The target was an ABM domain-containing protein from the Terrabacteria group. Its binding site combined a largely hydrophobic stretch of beta strands with neighbouring helices and loops that offered several hydrogen-bonding partners.

Target sequence: MNVMMVRAKVKPESASEAEAATRRMFSALNEARPVGVHYASCKLADGVTFVALVALEDPANNPLPSIPEWVAFQESLEAWRAAPPAFEQLTVVGSYGFF

The binder was a nanobody of 125 residues, with this starting sequence: QVQLVESGGGSVQAGGSLRLSCAASGTTGSLQALGWFRQAPGKEREGVAALNKGSGRTYYADSVKGRFTVSLDNAKNTVYLQMNSLKPEDTALYYCAAPYWFFGTGLYEGLYYYWGQGTQVTVSA

Predicted starting complex, target first:
């Protein structure tokens, strides 16, 4: 299973807005329950760095673009970011209770 | 599977123009972005331009803004890079790239999974 790891540092003045948008996105994901999506977002202790893992069981049928709150989050990230975000494709070498 | 084939590279004098093409084939129905990257000898590969297919939004590296234009021909499933006012420092192997699955559009190499073999652009003084 392929996992996208995202690391994004936001401007301090945007941190509350970025977290609120993240919470709205996860509320929408929990309601829609898209099949085959594994998604978590965490904030580091610095209050401004977000790290996310996103995995699709079937990448050919990605349901995320059909979720408006995910699209809105993606469109807003450029305005919040303090630095270029990091995107890395990961291969799962082990999982417990997560994937 | 997605296959990407670049074409249109060549040699040109400084100040000249070239137009690169990237033809996508295979299971392209889920492609929502395409990026152009380049690698000069002895340097790291860098993002040049990108296109969000759905919105039409474009992204450019600062070094090429105003000189390069990325565009899409939906009918041919082909993306173009028009390169004007070329400089010797634009000399590089140019790649097109596409995501395995859409997670945004930009000049970040990690967004892209499928890569063409590249087309050489050489700009002489």
């Amino acid at each position: 299973m392929n996992v996208m790891m995202v690391r994004a540092k936001v401007k301090p003045e945007s941190a509350s807005e970025a977290e609120a948008a993240t919470r709205r996105m996860f509320s929408a994901l929990n309601e829609a329950r898209p099949v085959g999506v594994h998604y978590a977002s965490c904030k580091l202790a610095d209050g401004v760095t977000f790290v996310a893992l996103v995995a699709l069981e079937d990448p050919a049928n990605n349901p995320l673009p059909s979720i408006p709150e995910w699209v809105a989050f993606q469109e807003s990230l450029e305005a919040w970011r303090a630095a270029p975000p990091a995107f890395e494709q990961l291969t799962v070498v082990g999982s417990y209770g997560f994937f | 599977q997605v296959q990407l084939v670049e074409s249109g590279g060549g040699s040109v004098q400084a100040g000249g123009s070239l137009r690169l093409s990237c033809a996508a084939s295979g299971t392209t129905g889920s492609l929502q972005a395409l990026g152009w990257f380049r690698q000069a000898p002895g340097k790291e590969r860098e993002g040049v331009a990108a296109l969000n297919k759905g919105s039409g939004r474009t992204y450019y590296a600062d070094s090429v803004k105003g000189r390069f234009t990325v565009s899409l021909d939906n009918a041919k499933n082909t993306v173009y890079l028009q390169m004007n006012s070329l400089k010797p420092e634009d000399t590089a192997l140019y790649y097109c790239a596409a995501p395995y699955w859409f997670f945004g559009t930009g000049l970040y190499e990690g967004l892209y999974y499928y890569w063409g073999q590249g087309t050489q652009v050489t700009v002489s003084a």

All structures and changes in binding described here were computed, and none was checked by experiment. Residues are numbered sequentially along each chain, not by an antibody scheme.

At the start, the nanobody engaged the target through CDR3. Its F103 lay against target M4, V6, V54, W70 and F87, while W101 covered M4, V54, L56 and P59. Around this centre, binder Y100 rested on target P59, F102 on W70, Y108 on P84, P85 and F87, and L111 on F87. The backbone of F102 also hydrogen-bonded to target N62. Each mutant was made from the best design so far, the incumbent, and judged against it.

When F103L/Y108R was applied, predicted binding weakened greatly. The mutant could not be placed reliably on the target, so only the old contacts offered clues. Leucine would fill less of the hydrophobic space around binder position 103, and arginine would replace a ring lying on the target's prolines with a flexible, charged chain. Either could have been responsible.

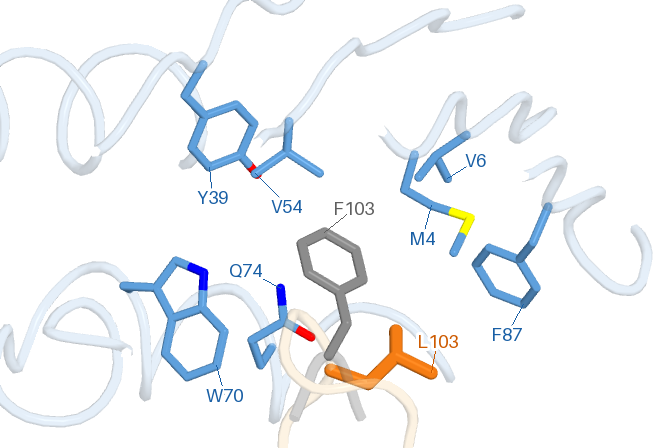
F103L is shown among target M4, V6, V54, W70 and F87, with the old side chain gray, the new one orange and target residues blue. Throughout, dashed lines are the polar contacts of just the one model drawn; only those that persist from model to model count as bonds in the text.

K53R appeared to improve binding in the model. Neither lysine nor arginine at this CDR2 position kept a steady hold on the target, and both carry a positive charge, so the contacts did not explain the gain. The mutant became the incumbent.

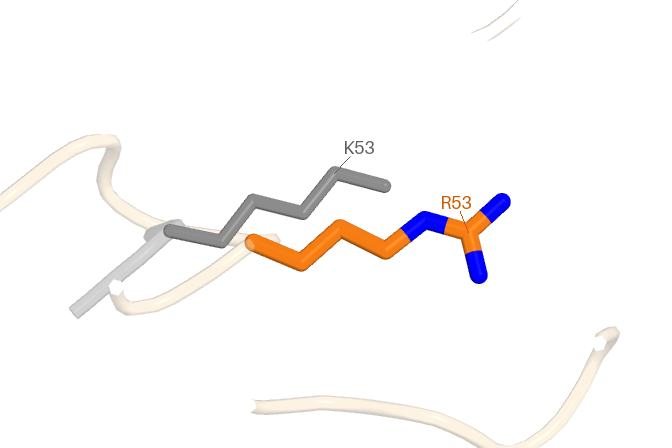
K53R is shown with no target residue near enough to be drawn.

Y100V/Y113N, compared with the incumbent, was predicted to reduce affinity sharply. Binder Y100 had been resting on target N2 and P59, whereas Y113 only grazed Q89. Shrinking both tyrosines may have removed packing or unsettled CDR3, but no dependable complex emerged to show which. The pair was set aside.

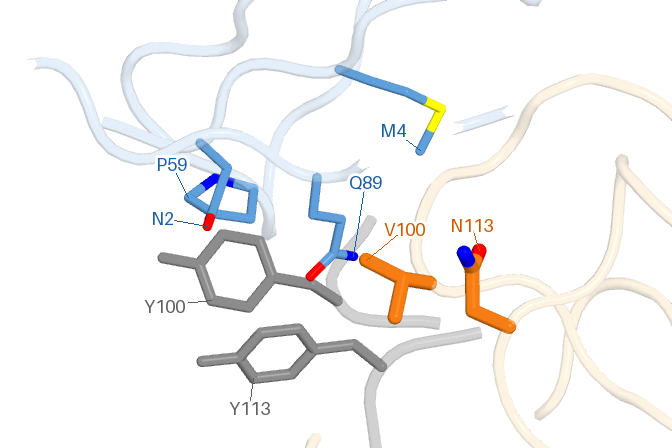
Y100V/Y113N is shown beside target N2, M4, P59 and Q89.

As a result of F103S/Y108Q/Y113F, computed affinity fell steeply, and the binding mode became uncertain. Serine put a small polar group where F103 had filled the hydrophobic centre. Glutamine removed the ring of Y108, which in this incumbent hydrogen-bonded to target E78 and R81 besides covering P84, P85 and F87. Both seemed likelier causes than the change at the marginal Y113, although their effects were not separated.

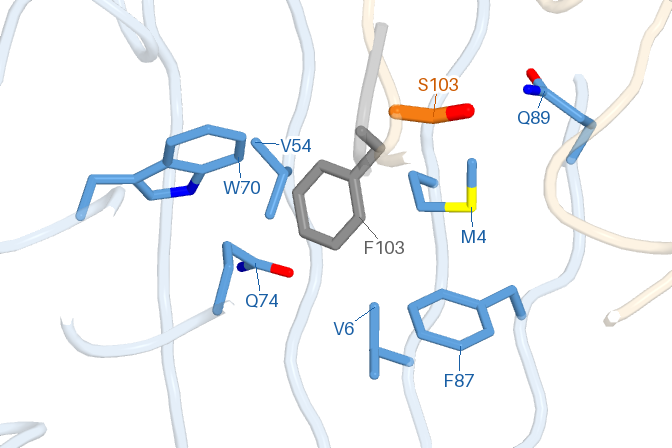
F103S, laid onto the earlier design's pose, is shown among target M4, V6, V54, W70 and F87.

Following Y108F/G110R, the target was expected to be bound far worse than by the incumbent. Phenylalanine kept the ring but lacked the hydroxyl that could bond to target E78 and R81. Arginine added bulk where binder G110 had skimmed target M4, F87 and Q89. With no trustworthy structure for the mutant, lost hydrogen bonds and crowding both remained plausible.

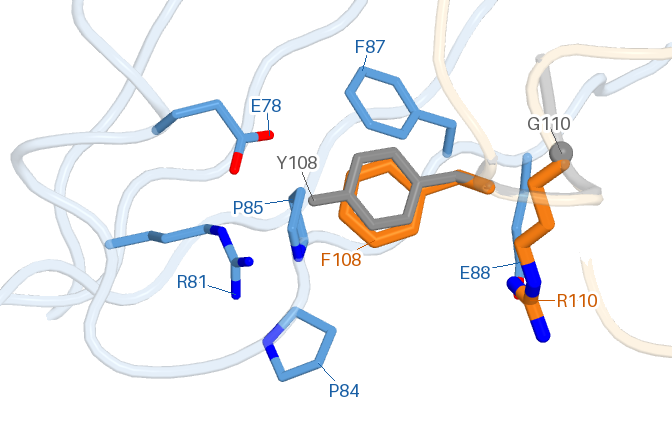
Y108F/G110R, laid onto the earlier design's pose, is shown near target E78, R81, P84, P85 and F87.

The computed change in binding for P99A/W101I was an increase. Binder position 99 made no lasting contact before or after. I101 kept the tryptophan's packing on target M4, V54 and L56 but exchanged P59 for W70. The backbone hydrogen bond to target N62 passed from binder F102 to Y100, and new bonds joined binder S30 to the backbone of target A60 and the backbones of binder G104 and target Q74. Some packing on target N2 and P65 was lost. A smaller hydrophobic side chain, release from proline's rigidity, or both may have let the loop settle differently. Both substitutions joined K53R in the incumbent.

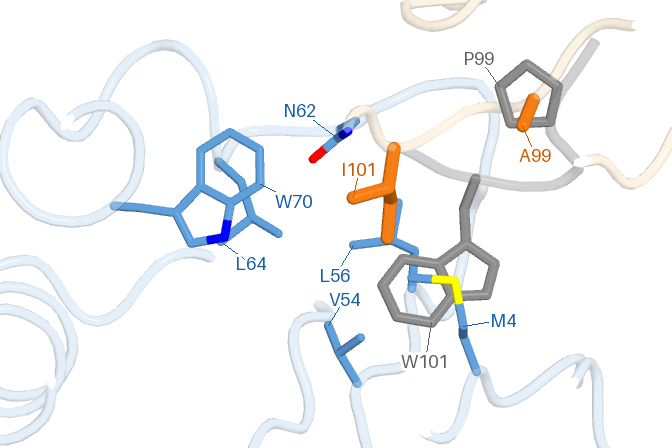
P99A/W101I is shown near target M4, V54, L56 and W70, with the old binder laid onto the new pose.

When F102Y was applied, modelled binding persisted about unchanged. By now binder F102 only brushed target W70 and Q74, and tyrosine did the same. The added hydroxyl apparently found little to gain or disturb, and the incumbent stayed.

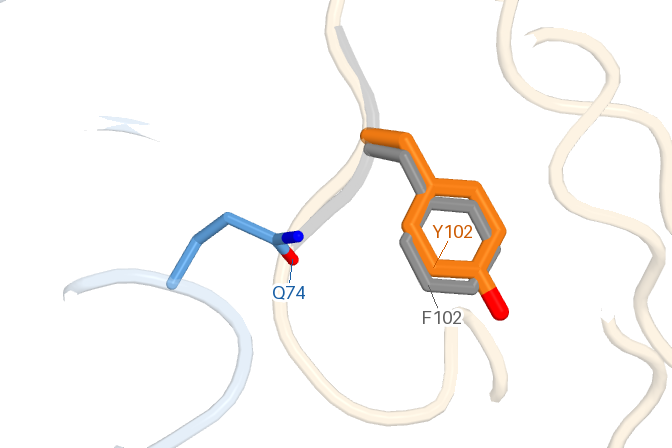
F102Y is shown next to target Q74.

Y100V/Y113N, tried again on the newer incumbent, appeared to have little effect on predicted binding. V100 kept the backbone hydrogen bond to target N62 and lay against both P59 and N62. N113 traded the tyrosine's packing on target N2 and Q89 for a hydrogen bond to Q89, while binder S30 lost its bond to target A60. The mutant was not adopted, but a pair that had been very damaging before P99A/W101I was now tolerated, perhaps because the loop sat differently.

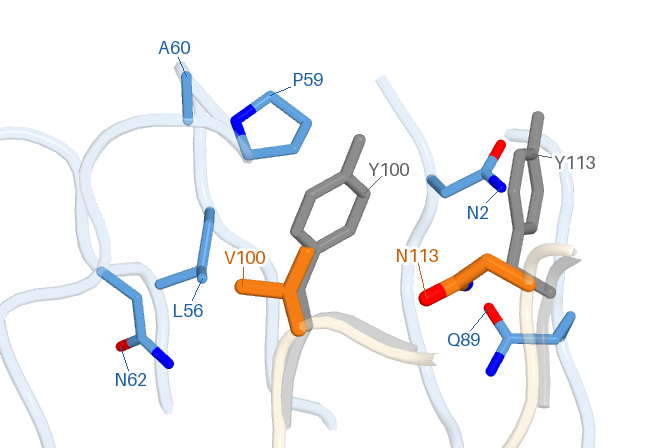
Y100V/Y113N is shown with target N2, P59, A60, N62 and Q89.

Y108I, compared with the incumbent, was predicted to reduce affinity greatly. Binder Y108 had hydrogen-bonded to target E78 and lain against P85 and F87, and the mutant found no convincing placement. This single substitution suggested that hydrophobicity alone was insufficient here, since isoleucine offers neither a flat ring nor a hydroxyl.

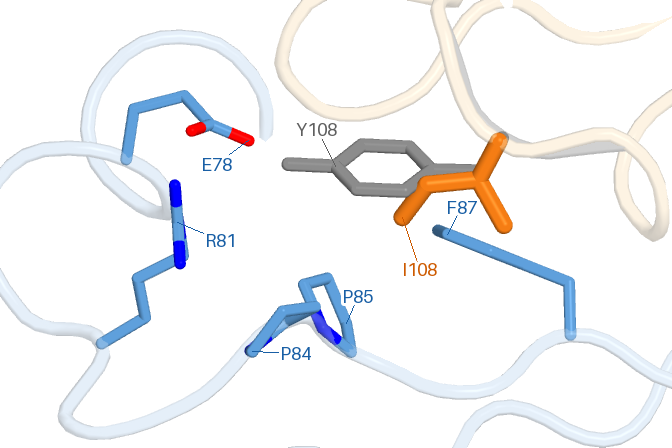
Y108I, laid onto the earlier design's pose, is shown near target E78, R81, P84, P85 and F87.

As a result of N52D/Y113R, predicted affinity decreased. Binder N52 had lightly touched target Q74, and aspartate kept no steady contact. R113 still reached target N2 but no longer Q89, and the bond from binder S30 to target A60 disappeared. These losses or either new charge could have accounted for the decline.

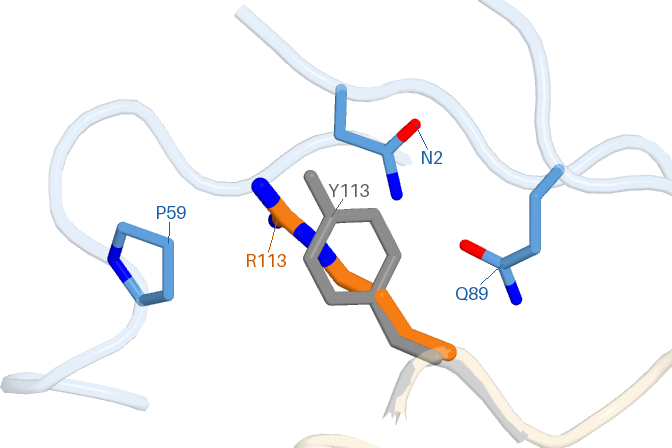
Y113R is shown beside target N2, P59 and Q89.

Following R57Y/T105V, the target was expected to be held far more weakly than by the incumbent. Binder R57 had been just within reach of target E75, and T105 had rested on E78. The substitutions removed a positive charge and a small polar side chain near these glutamates, which may have suited the acidic surface poorly. The modelled complex was too uncertain to confirm this.

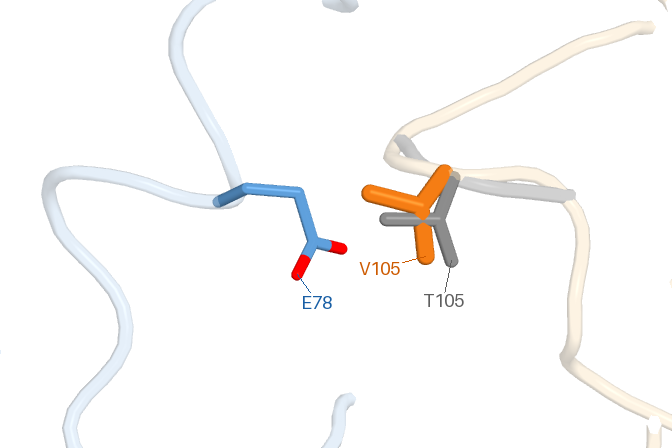
T105V, laid onto the earlier design's pose, is shown next to target E78.

For F103M, the computed change in binding was a decrease. Methionine retained target V6, V54, Q74 and F87 but lost M4 and W70. Binder I101 also came away from M4, and the backbone hydrogen bonds from binder G104 to target Q74 and binder G110 to target Q89 vanished. The broad, rigid phenyl ring probably helped to position the surrounding loop in a way a flexible chain could not.

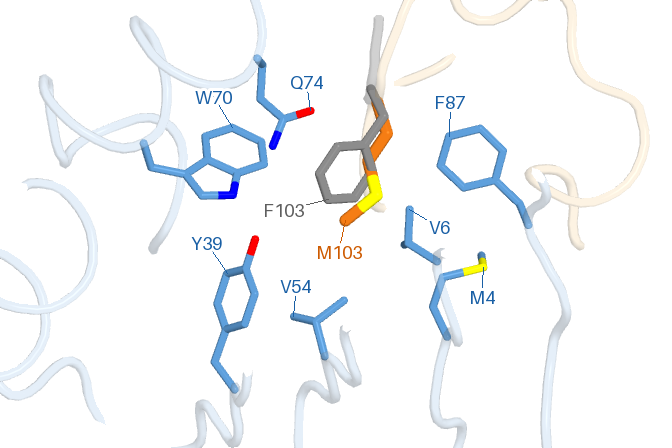
F103M is shown among target M4, V6, V54, W70, Q74 and F87.

When F102L was applied, predicted binding stayed about level. Leucine, like phenylalanine, made only glancing contact with target W70 and Q74, although binder F103 gained packing on target L77. Position 102 seemed not to need an aromatic ring, and the incumbent was retained.

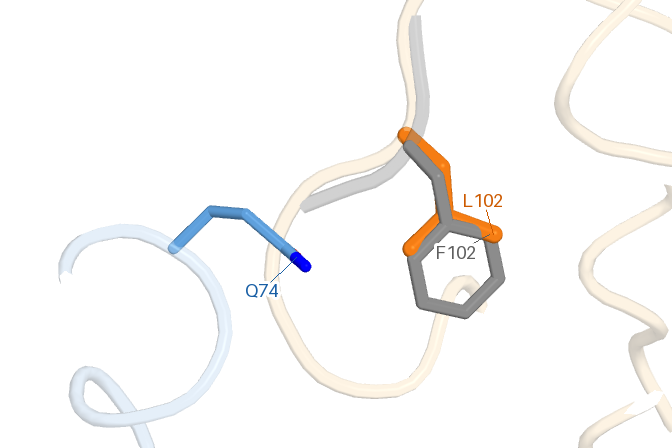
F102L is shown next to target Q74.

Y100D appeared to impair binding in the model. Aspartate preserved both the contact with target P59 and the backbone bond to N62, while binder S30 gained packing on P59 and lost its bond to A60. That bond had also been lost in the neutral Y100V/Y113N mutant, so a likelier explanation was the cost of placing a charged carboxylate against a nonpolar proline.

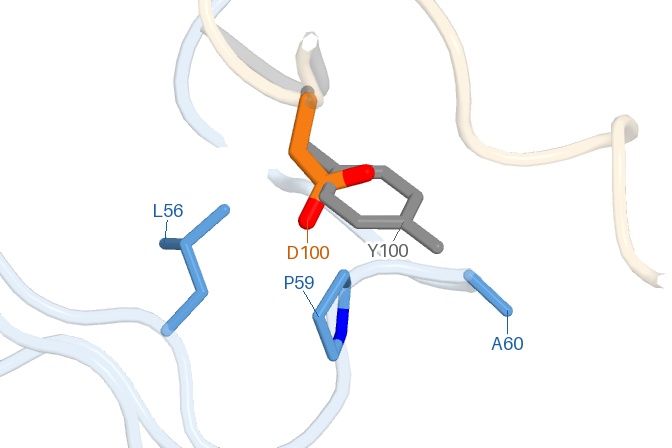
Y100D is shown beside target L56, P59 and A60.

S30G/F103L, compared with the incumbent, was predicted to lower affinity by a wide margin. G30, in CDR1, still bonded to target A60, now backbone to backbone. L103, however, kept only target Q74 and F87, losing M4, V6, V54 and W70. As with methionine, binder I101 left target M4, and G104 and G110 lost their backbone bonds. A new bond from binder Y108 to target R81 did not compensate. The pattern pointed to an underfilled centre, though a contribution from S30G could not be excluded.

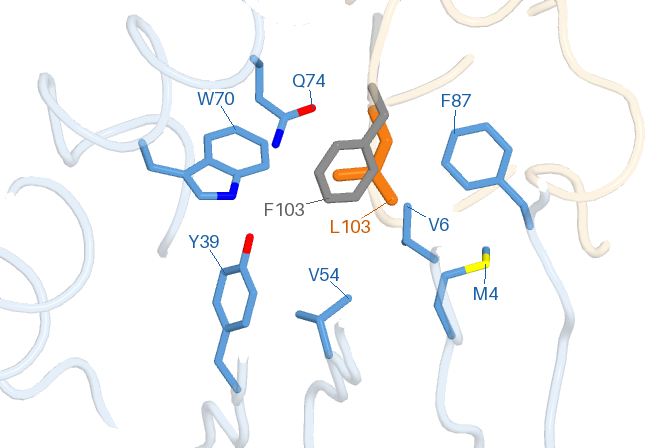
F103L is shown among target M4, V6, V54, W70, Q74 and F87.

As a result of Y108H, computed affinity dropped sharply, leaving no reliable bound arrangement. Histidine is aromatic and can form hydrogen bonds, but it is shorter and more polar than tyrosine. It probably could not reach target E78 while also covering P85 and F87.

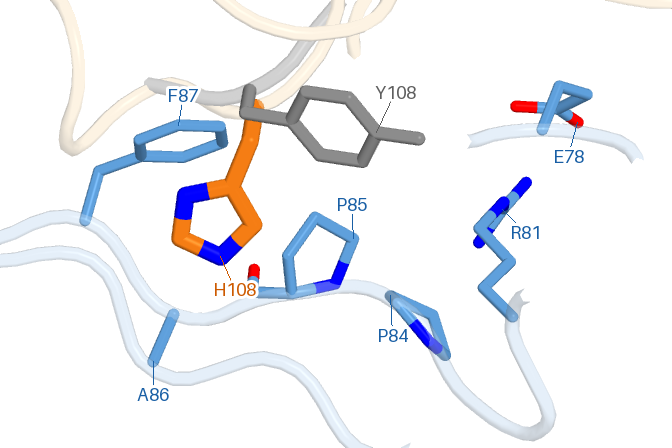
Y108H is shown near target E78, R81, P84, P85 and F87.

Following Y100R/I101W/Y113F, the target was expected to be bound much less well than by the incumbent. R100 lost the backbone bond to target N62 and merely skimmed N2 and P59, while F113 scarcely reached Q89. The restored W101 contacted target M4, V54, L56 and L64, but not W70. Binder S30 and G110 lost their hydrogen bonds, and L111 came away from target M4. The extra bulk may have displaced the loop, but no single substitution could be blamed.

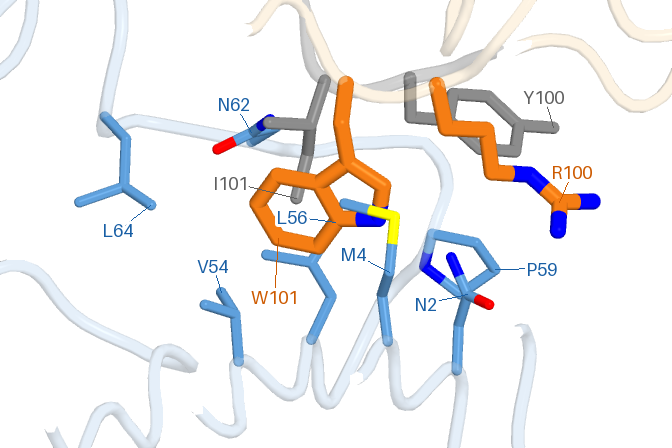
Y100R/I101W is shown with target M4, V54, L56, P59, N62 and L64.

The predicted change in binding for Y100V/F102L/Y113N was an increase. As before, V100 lay against target P59 and N62 and kept its backbone bond, L102 only brushed W70 and Q74, and N113 bonded to Q89. This time binder S30 kept its bond to target A60. In addition, Q32 in CDR1 gained a hydrogen bond to target N62 and packing on W70, and binder I101 reached target L64. Y100V/Y113N and F102L had each been neutral on this incumbent, so the benefit seemed to need the combination, perhaps because the smaller side chains let CDR1 approach. All three substitutions were carried forward.

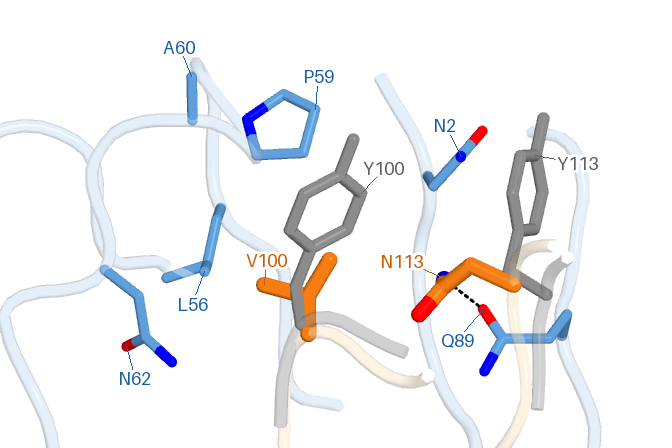
Y100V/Y113N is shown with target N2, L56, P59, A60, N62 and Q89.

When Y108S/N113Y was applied, modelled binding weakened greatly, and the nanobody had no well-defined position on the target. Serine was presumably too small to replace Y108 across target E78, P84, P85 and F87. Restoring tyrosine at binder position 113 also removed the asparagine that had bonded to target Q89. Neither substitution was kept.

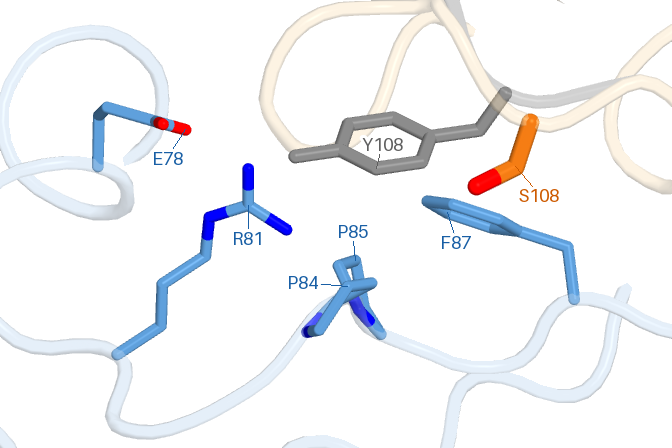
Y108S is shown near target E78, R81, P84, P85 and F87.

The best design overall was therefore K53R/P99A/Y100V/W101I/F102L/Y113N. It was predicted to bind far better than the starting nanobody, although its interface was modelled with only moderate confidence.

Final sequence: QVQLVESGGGSVQAGGSLRLSCAASGTTGSLQALGWFRQAPGKEREGVAALNRGSGRTYYADSVKGRFTVSLDNAKNTVYLQMNSLKPEDTALYYCAAAVILFGTGLYEGLYNYWGQGTQVTVSA

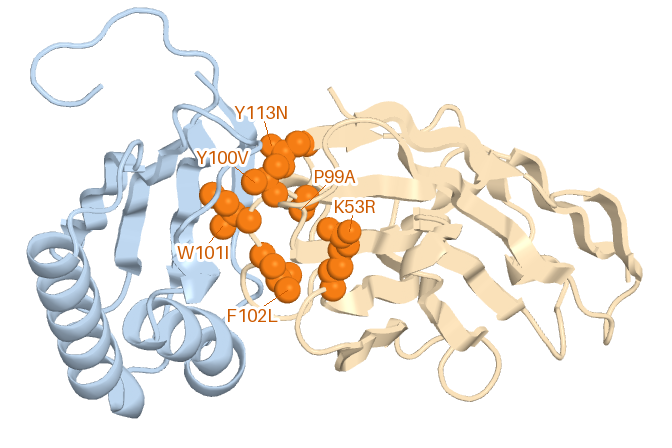
The whole final complex is shown with the target pale blue, the binder pale orange and the side chains that differ from the start as orange spheres.

Taken together, the predictions favored a binder built around two aromatic residues in CDR3. Phenylalanine at 103 filled the hydrophobic centre formed by target M4, V6, V54, W70, L77 and F87. Tyrosine at 108 covered target P84, P85 and F87 while hydrogen-bonding to E78. Every mutant that altered either position fared worse, including those with only methionine at 103 or only isoleucine or histidine at 108.

Beside these anchors, the predictions favored compact aliphatic side chains, adopted in combinations: I101, introduced with A99, against target M4, V54, L56, L64 and W70, and V100 against P59, accompanied by leucine at the tolerant position 102. The rim called for hydrogen bonds, from binder S30 and Q32 to the target's P59 to N62 loop, from the G104 backbone to target Q74, and from N113 and the G110 and L111 backbones to target Q89. R53 helped without an evident contact.

The changes to avoid were replacing either anchor and putting a charge at binder position 100. Less certainly, since they were tried only alongside other substitutions, the predictions also disfavored bulk at 110, a return to tryptophan at 101, the N52D/Y113R pair, and losing R57 and T105 near the target's glutamates.